# Fitting a Minibinder to a Cro/CI Family Regulator

How can one small protein satisfy arginines, exposed aromatic rings and polar backbone groups all at once? That is the problem posed by this site on a Cro/CI family transcriptional regulator from sulfur-oxidizing symbionts.

Target sequence: MNNRPVLNESLAKAVDLAGGQTNLAKLIGKRQGDIWAWLFRTGVVPTEFLVPIEEAVGHKVTIRELAVGQPGDEEVELLAAANQ

Starting minibinder, 94 residues: DNALKEEALESIAEALLEGYTEDEIVDQIVFLLEDNGVEQVKKNKKRFEKALRVKLKRIIKDLKKAKSDDDKKKIVKKFVSEEELIGFFDDLLQ

Predicted structure:
Amino acid sequence: MNNRPVLNESLAKAVDLAGGQTNLAKLIGKRQGDIWAWLFRTGVVPTEFLVPIEEAVGHKVTIRELAVGQPGDEEVELLAAANQ
Amino acid sequence: DNALKEEALESIAEALLEGYTEDEIVDQIVFLLEDNGVEQVKKNKKRFEKALRVKLKRIIKDLKKAKSDDDKKKIVKKFVSEEELIGFFDDLLQ
Repeated sequence: MNNRPVLNESLAKAVDLAGGQTNLAKLIGKRQGDIWAWLFRTGVVPTEFLVPIEEAVGHKVTIRELAVGQPGDEEVELLAAANQ
Repeated sequence: DNALKEEALESIAEALLEGYTEDEIVDQIVFLLEDNGVEQVKKNKKRFEKALRVKLKRIIKDLKKAKSDDDKKKIVKKFVSEEELIGFFDDLLQ
């Protein structure tokens, strides 16, 4: 029973804010298994669910954070490092 | 509740068709059941994981032998409709 690493930390934050994977899934019209796969298997939230998730959590996690998979501080640092 | 059982069985079917390992399927289903307050899973997690893993190993072996996607769908549909698996979840959710 090894804990799986979370592949999208922003989604994990959204899950916590929504009160669990099942609750977040209900809010966006999906099933818990879809959230599980995005967290632990792909690390990628499909584009069509970025806005619904942000809205579901009261904009406390943004579509940019969900798409990058890292909360804001990591996102800003990555963009600054790219200087492009 | 029948809704939770149906969600578990549907999640297993989809994961099998997507080629998940038995470990992935067990972990996903444990999350589902714990997230929905299933006390037997919380108290007897390792027994549940072992029992589910055994059932999944059998069907994954059969899926490796399947020659077409249609055959895989038939194998999975039969598996999630079997009395043994349905009864396993019925006993768990009671």

All structures and binding outcomes here come from computation, with nothing measured. Each step mutates the parent, meaning the best design so far. Residues belong to the binder unless labelled as the target's.

## The second helix and its neighbours

What does D35T do to an aspartate on the second helix that hydrogen bonds to target T22, backbone included? Predicted affinity decreases. T35 finds no lasting contact, and neighbouring N36 also lets go of target T22. The short, branched threonine probably cannot replace the carboxylate as an acceptor.

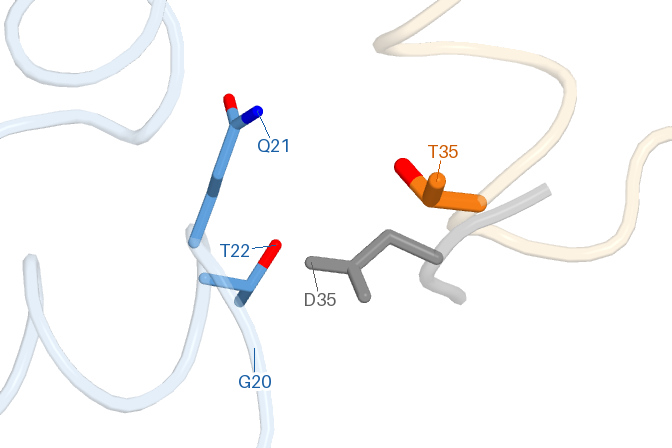
D35T near target G20, Q21 and T22, with the old side chain gray, the new one orange and target residues blue. Here and below, any dashes link polar atoms that lie close in one sampled model; a bond that most other predictions lack is treated as absent in the text.

How about E7Q+S11P on the first helix, where E7 hydrogen bonds to the backbone of target Q32 and S11 grazes target R31? The variant ranks far worse, and its position on the target is uncertain. Proline may distort the helix, though the lost charge could also matter.

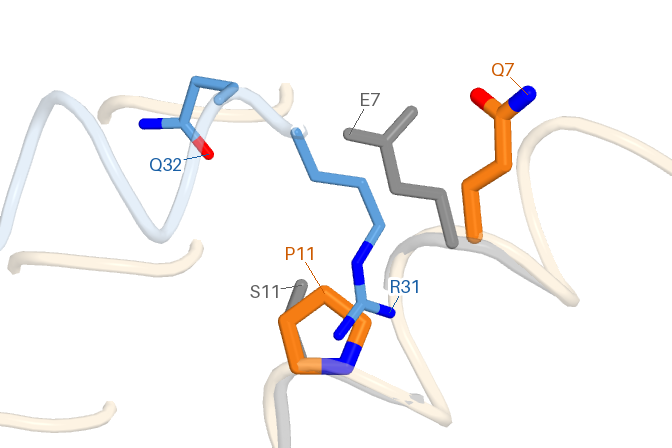
E7Q+S11P laid onto the parent's pose, near target R31 and Q32.

Next comes D23S+L32V: what happens when D23, whose backbone bonds to target R4, and L32, which rests against target Q32, both shrink? Predicted affinity decreases sharply. Both replacements keep those partners, but Y20 and E24 leave target W36, and E7 loses its hydrogen bond. Valine, a poor helix former, may shift the fit.

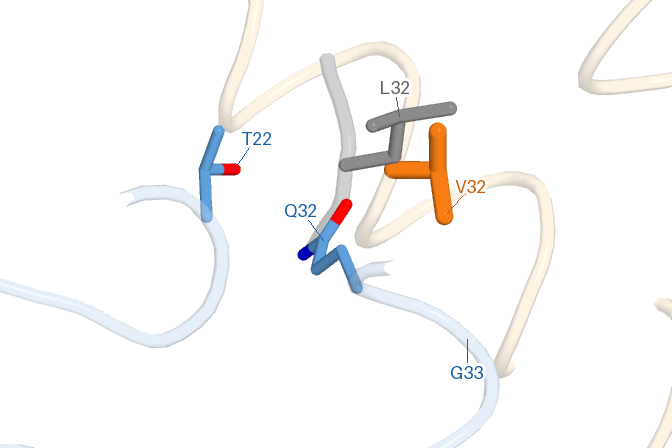
L32V near target T22, Q32 and G33.

What of E7R+E24F, which replaces both the partner of target Q32's backbone and a glutamate that lies against target R4 and W36 while salt bridging to target R41? It underperforms badly in silico and yields no reliable complex. Removing acids and adding a positive charge plausibly suits this arginine-rich surface poorly.

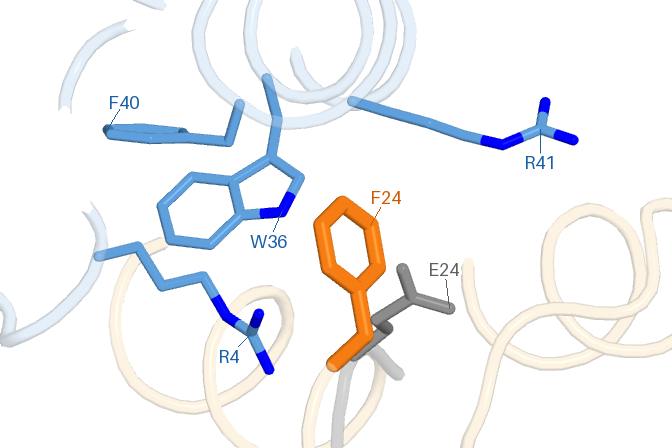
E24F near target R4, W36, F40 and R41.

How does S11W+D23Q fare, enlarging the serine that brushes target R31 and the aspartate whose backbone meets target R4? It ranks worse. W11 reaches target G33, but Q23 only skims target R4, E10 loses its salt bridge to target R31, and Y20 and E24 leave target W36. The bulky ring may gain its contact by displacing others.

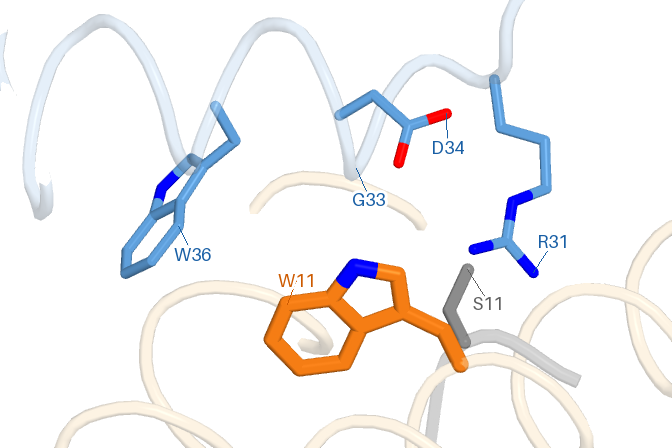
S11W near target R31, G33, D34 and W36.

And if charges are reversed with D35K+K45E, at the partner of target T22 and at a third-helix lysine with no regular contact? Predicted affinity decreases greatly, and no dependable binding arrangement emerges. Lysine cannot accept hydrogen bonds as aspartate does, a likely cause, although K45E may contribute.

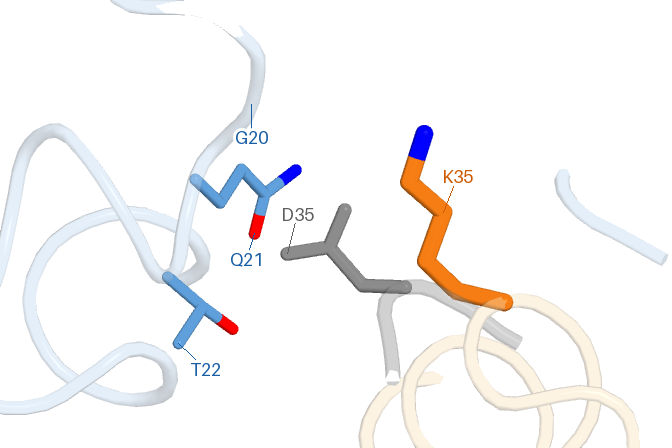
D35K near target G20, Q21 and T22.

## The edges of the interface

What follows from E7D+Y20F, which shortens the partner of target Q32 and removes the hydroxyl from a loop tyrosine lying against target W36 and R41? The pair underperforms in silico. D7 switches to a salt bridge with target R31, F20 trades target W36 for target A37, and D35 loses its bond to the target backbone. The new contacts apparently do not repay the old.

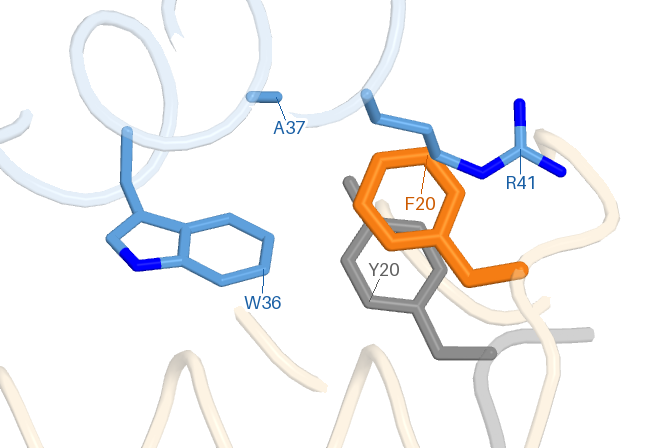
Y20F near target W36, A37 and R41.

Does K45R matter, given that the lysine has no consistent partner? Predicted affinity increases, and this design becomes the parent. R45 lies against target M1, while F31 gains contact with target N2. The longer, flatter side chain may help settle the target's N-terminus against the binder.

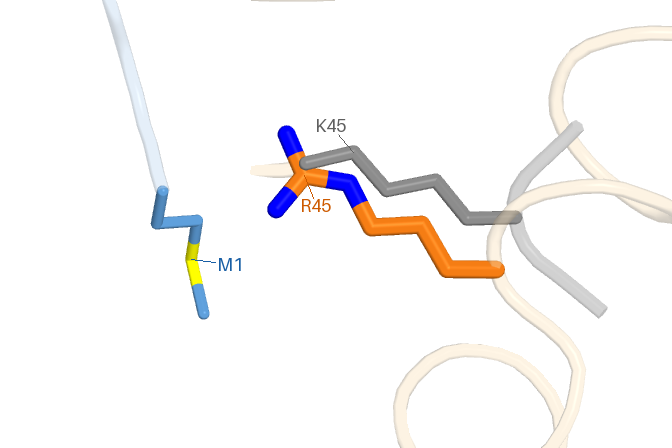
K45R beside target M1.

What does Y20F+E24F make of two residues that both touch target W36 and R41? It ranks much worse, with no trustworthy placement on the target. Phenylalanine cannot reproduce E24's salt bridge, which may be the main cost, but both variants containing E24F carry another mutation.

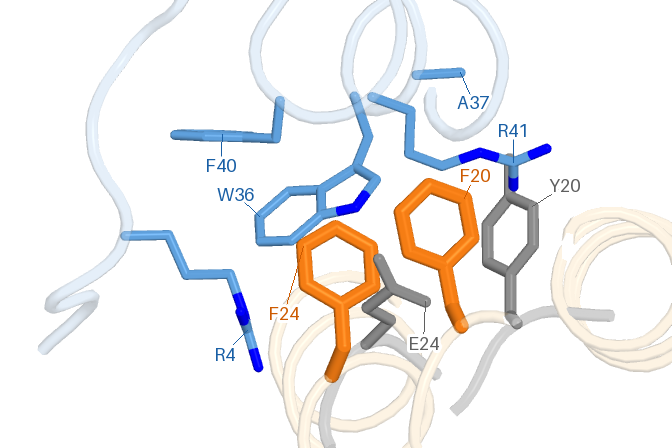
Y20F+E24F near target R4, W36, A37, F40 and R41.

## The acidic contacts

What about E10K+D35S, when E10 pairs with target R31 and D35 now bonds to the backbones of target Q21 and T22? Predicted affinity decreases steeply. Neither new residue holds a contact. Lysine would be repelled by the arginine, and serine is probably too short to replace aspartate.

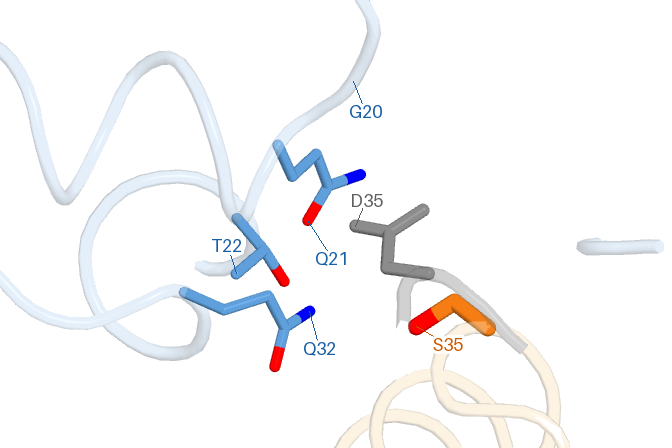
D35S near target G20, Q21, T22 and Q32.

How does D35N+R45M behave, neutralizing the partners of target Q21 and T22 and of target M1 while roughly preserving their sizes? It underperforms in silico by a wide margin. N35 keeps no stable contact, and M45 only brushes target M1. Target Q21 and T22 begin a helix, where exposed backbone NH groups favor a negative partner, so shape alone is probably insufficient at position 35.

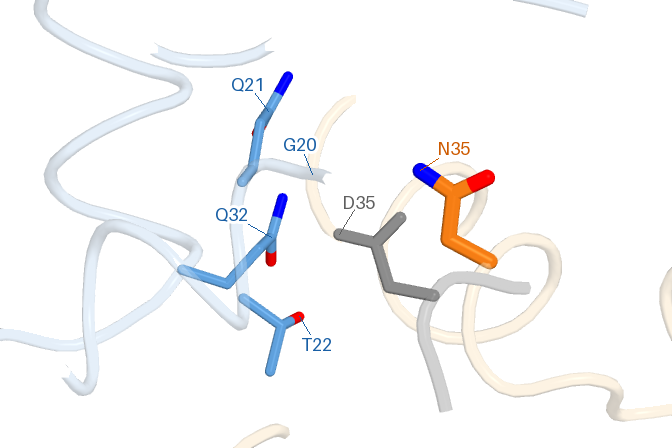
D35N near target G20, Q21, T22 and Q32.

What does E7D do alone, shortening the glutamate that bonds to target Q32's backbone? The design ranks worse. D7 again pairs with target R31, while Q28 loses its backbone bond to target Q32 and F31 leaves target N2 and F40. With charge unchanged, glutamate's reach seems to be what matters in this parent.

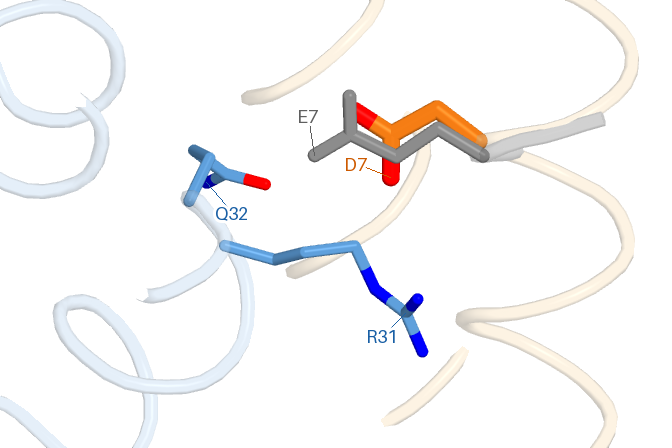
E7D near target R31 and Q32.

## Around target W36 and Q32

Consider Y20I+Q28V: how do branched hydrocarbons compare with a tyrosine against target W36 and R41 and a glutamine touching target Q32, G33 and W36? Predicted affinity decreases substantially. I20 retains only target R41, and V28 only target W36. These smaller side chains probably cover too little of the surface.

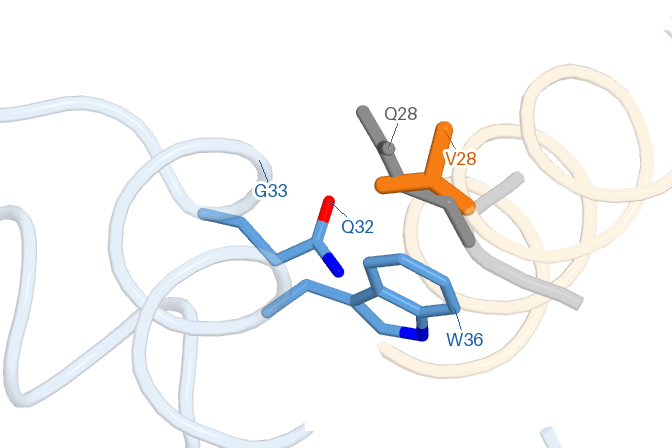
Q28V near target Q32, G33 and W36.

What if L32F+N36Q enlarges the leucine against target Q32 and the asparagine bonded to target T22? The variant underperforms in silico. Both contacts survive, yet Y20 and E24 lose target W36, and E14 ends up near the like-charged target D34. Extra bulk may tilt the binder.

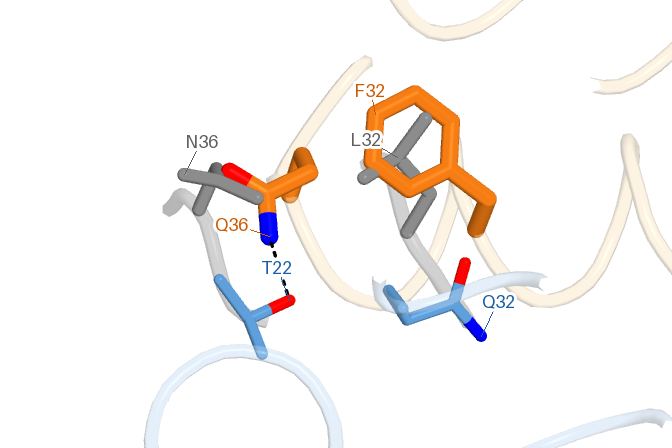
L32F+N36Q near target T22 and Q32.

What about L32Y+E83G, changing that same leucine and a fifth-helix glutamate with no sustained target contact? It ranks far worse. Y32 still meets target Q32, G83 remains unengaged, and D35 sits less snugly against target T22. So small a contact change hardly explains the result; glycine may weaken the binder's own helix.

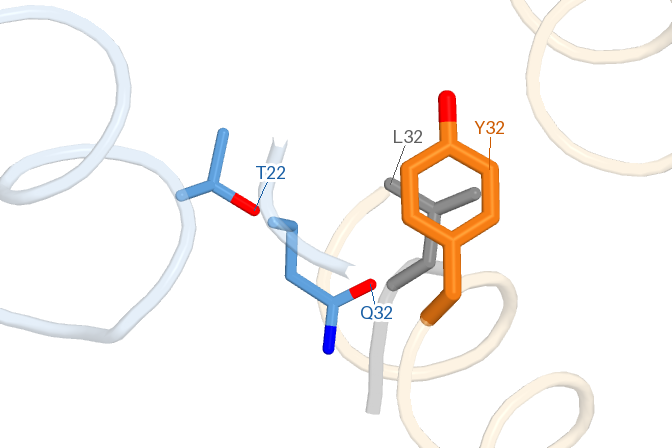
L32Y near target T22 and Q32.

## The arginine partners and the middle of the second helix

What comes of trimming two side chains with E10D+V30A, where E10 salt bridges to target R31 and V30 has no regular target partner? The pair outperforms the parent in silico and replaces it. D10 keeps the bridge, A30 stays unengaged, D23 regains its backbone bond to target R4, and D27 hydrogen bonds to target W36. A less flexible acid or alanine's liking for helices could be responsible.

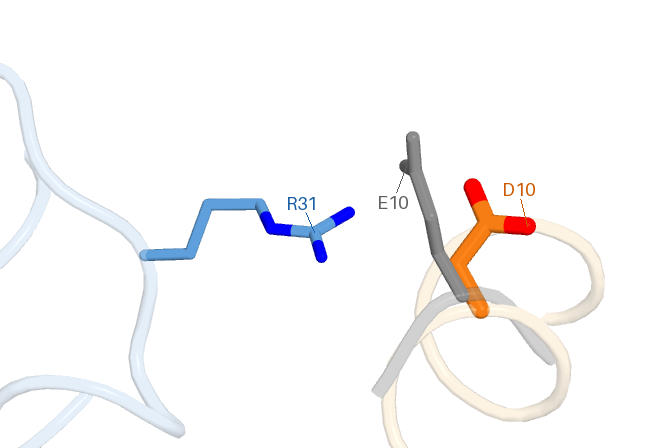
E10D beside target R31.

How does E24N+N36L play out, with E24 touching target W36 and salt bridging to target R41, and N36 now just grazing target T22? Predicted affinity decreases markedly. N24 hydrogen bonds to target R4 and still touches target W36, while L36 settles against target T22. The bridge to target R41 is gone, however, and that probably outweighs the gains.

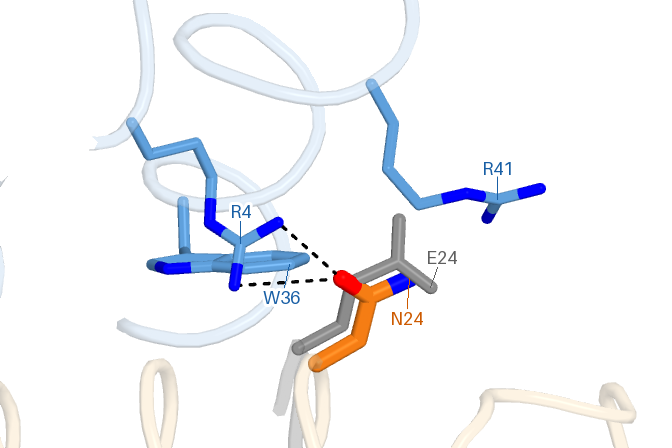
E24N near target R4, W36 and R41.

What happens with F31D+R45F, when F31 nestles among target N2, Q21, W36 and F40, and R45 now only skims target N2? This design ranks better and becomes the parent. D31 hydrogen bonds to target N2, Q21 and W36, and D35 moves against target Q21, although D23 loses its bond to target R4 and D27 leaves target W36. F45 has no persistent contact. The pocket's amides and indole NH plausibly welcome a carboxylate, but neither mutation is tested alone.

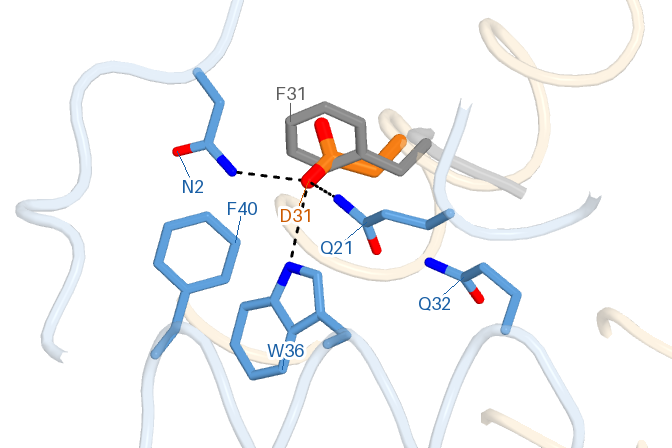
F31D among target N2, Q21, Q32, W36 and F40.

## What the target wants

That last design is the best overall. It differs from the start by E10D+V30A+F31D+K45F, ranks far better, and has a confidently modelled interface.

Final sequence: DNALKEEALDSIAEALLEGYTEDEIVDQIADLLEDNGVEQVKKNFKRFEKALRVKLKRIIKDLKKAKSDDDKKKIVKKFVSEEELIGFFDDLLQ

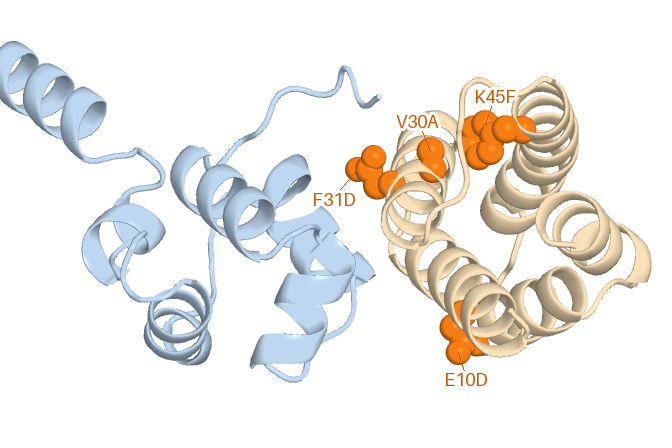
The whole final complex, with the target pale blue, the binder pale orange and side chains that differ from the start as orange spheres.

The predictions favor a binder face rich in carboxylates. D10, E24 and D27 pair with target R31, R41 and R4, respectively. D35 meets the start of the helix at target Q21 and T22, and every variant replacing it ranks worse. D31 accepts hydrogen bonds from target N2, Q21 and W36, suggesting that a pocket lined with rings can still suit a polar residue.

Between the acids, the predictions favor keeping Y20 and Q28 against target W36, and the medium-sized L32 against target Q32. Glutamate does better than aspartate at position 7, although it is not among the final contacts. Alanine at 30 and phenylalanine at 45 are accommodated, with their individual contributions unknown.

The computed results argue against neutralizing or reversing the acids at 10, 24 and 35, resizing L32, or placing proline or glycine in the helices, though most of this evidence comes from paired mutations. They also caution against counting on a new contact when an established one is lost in exchange.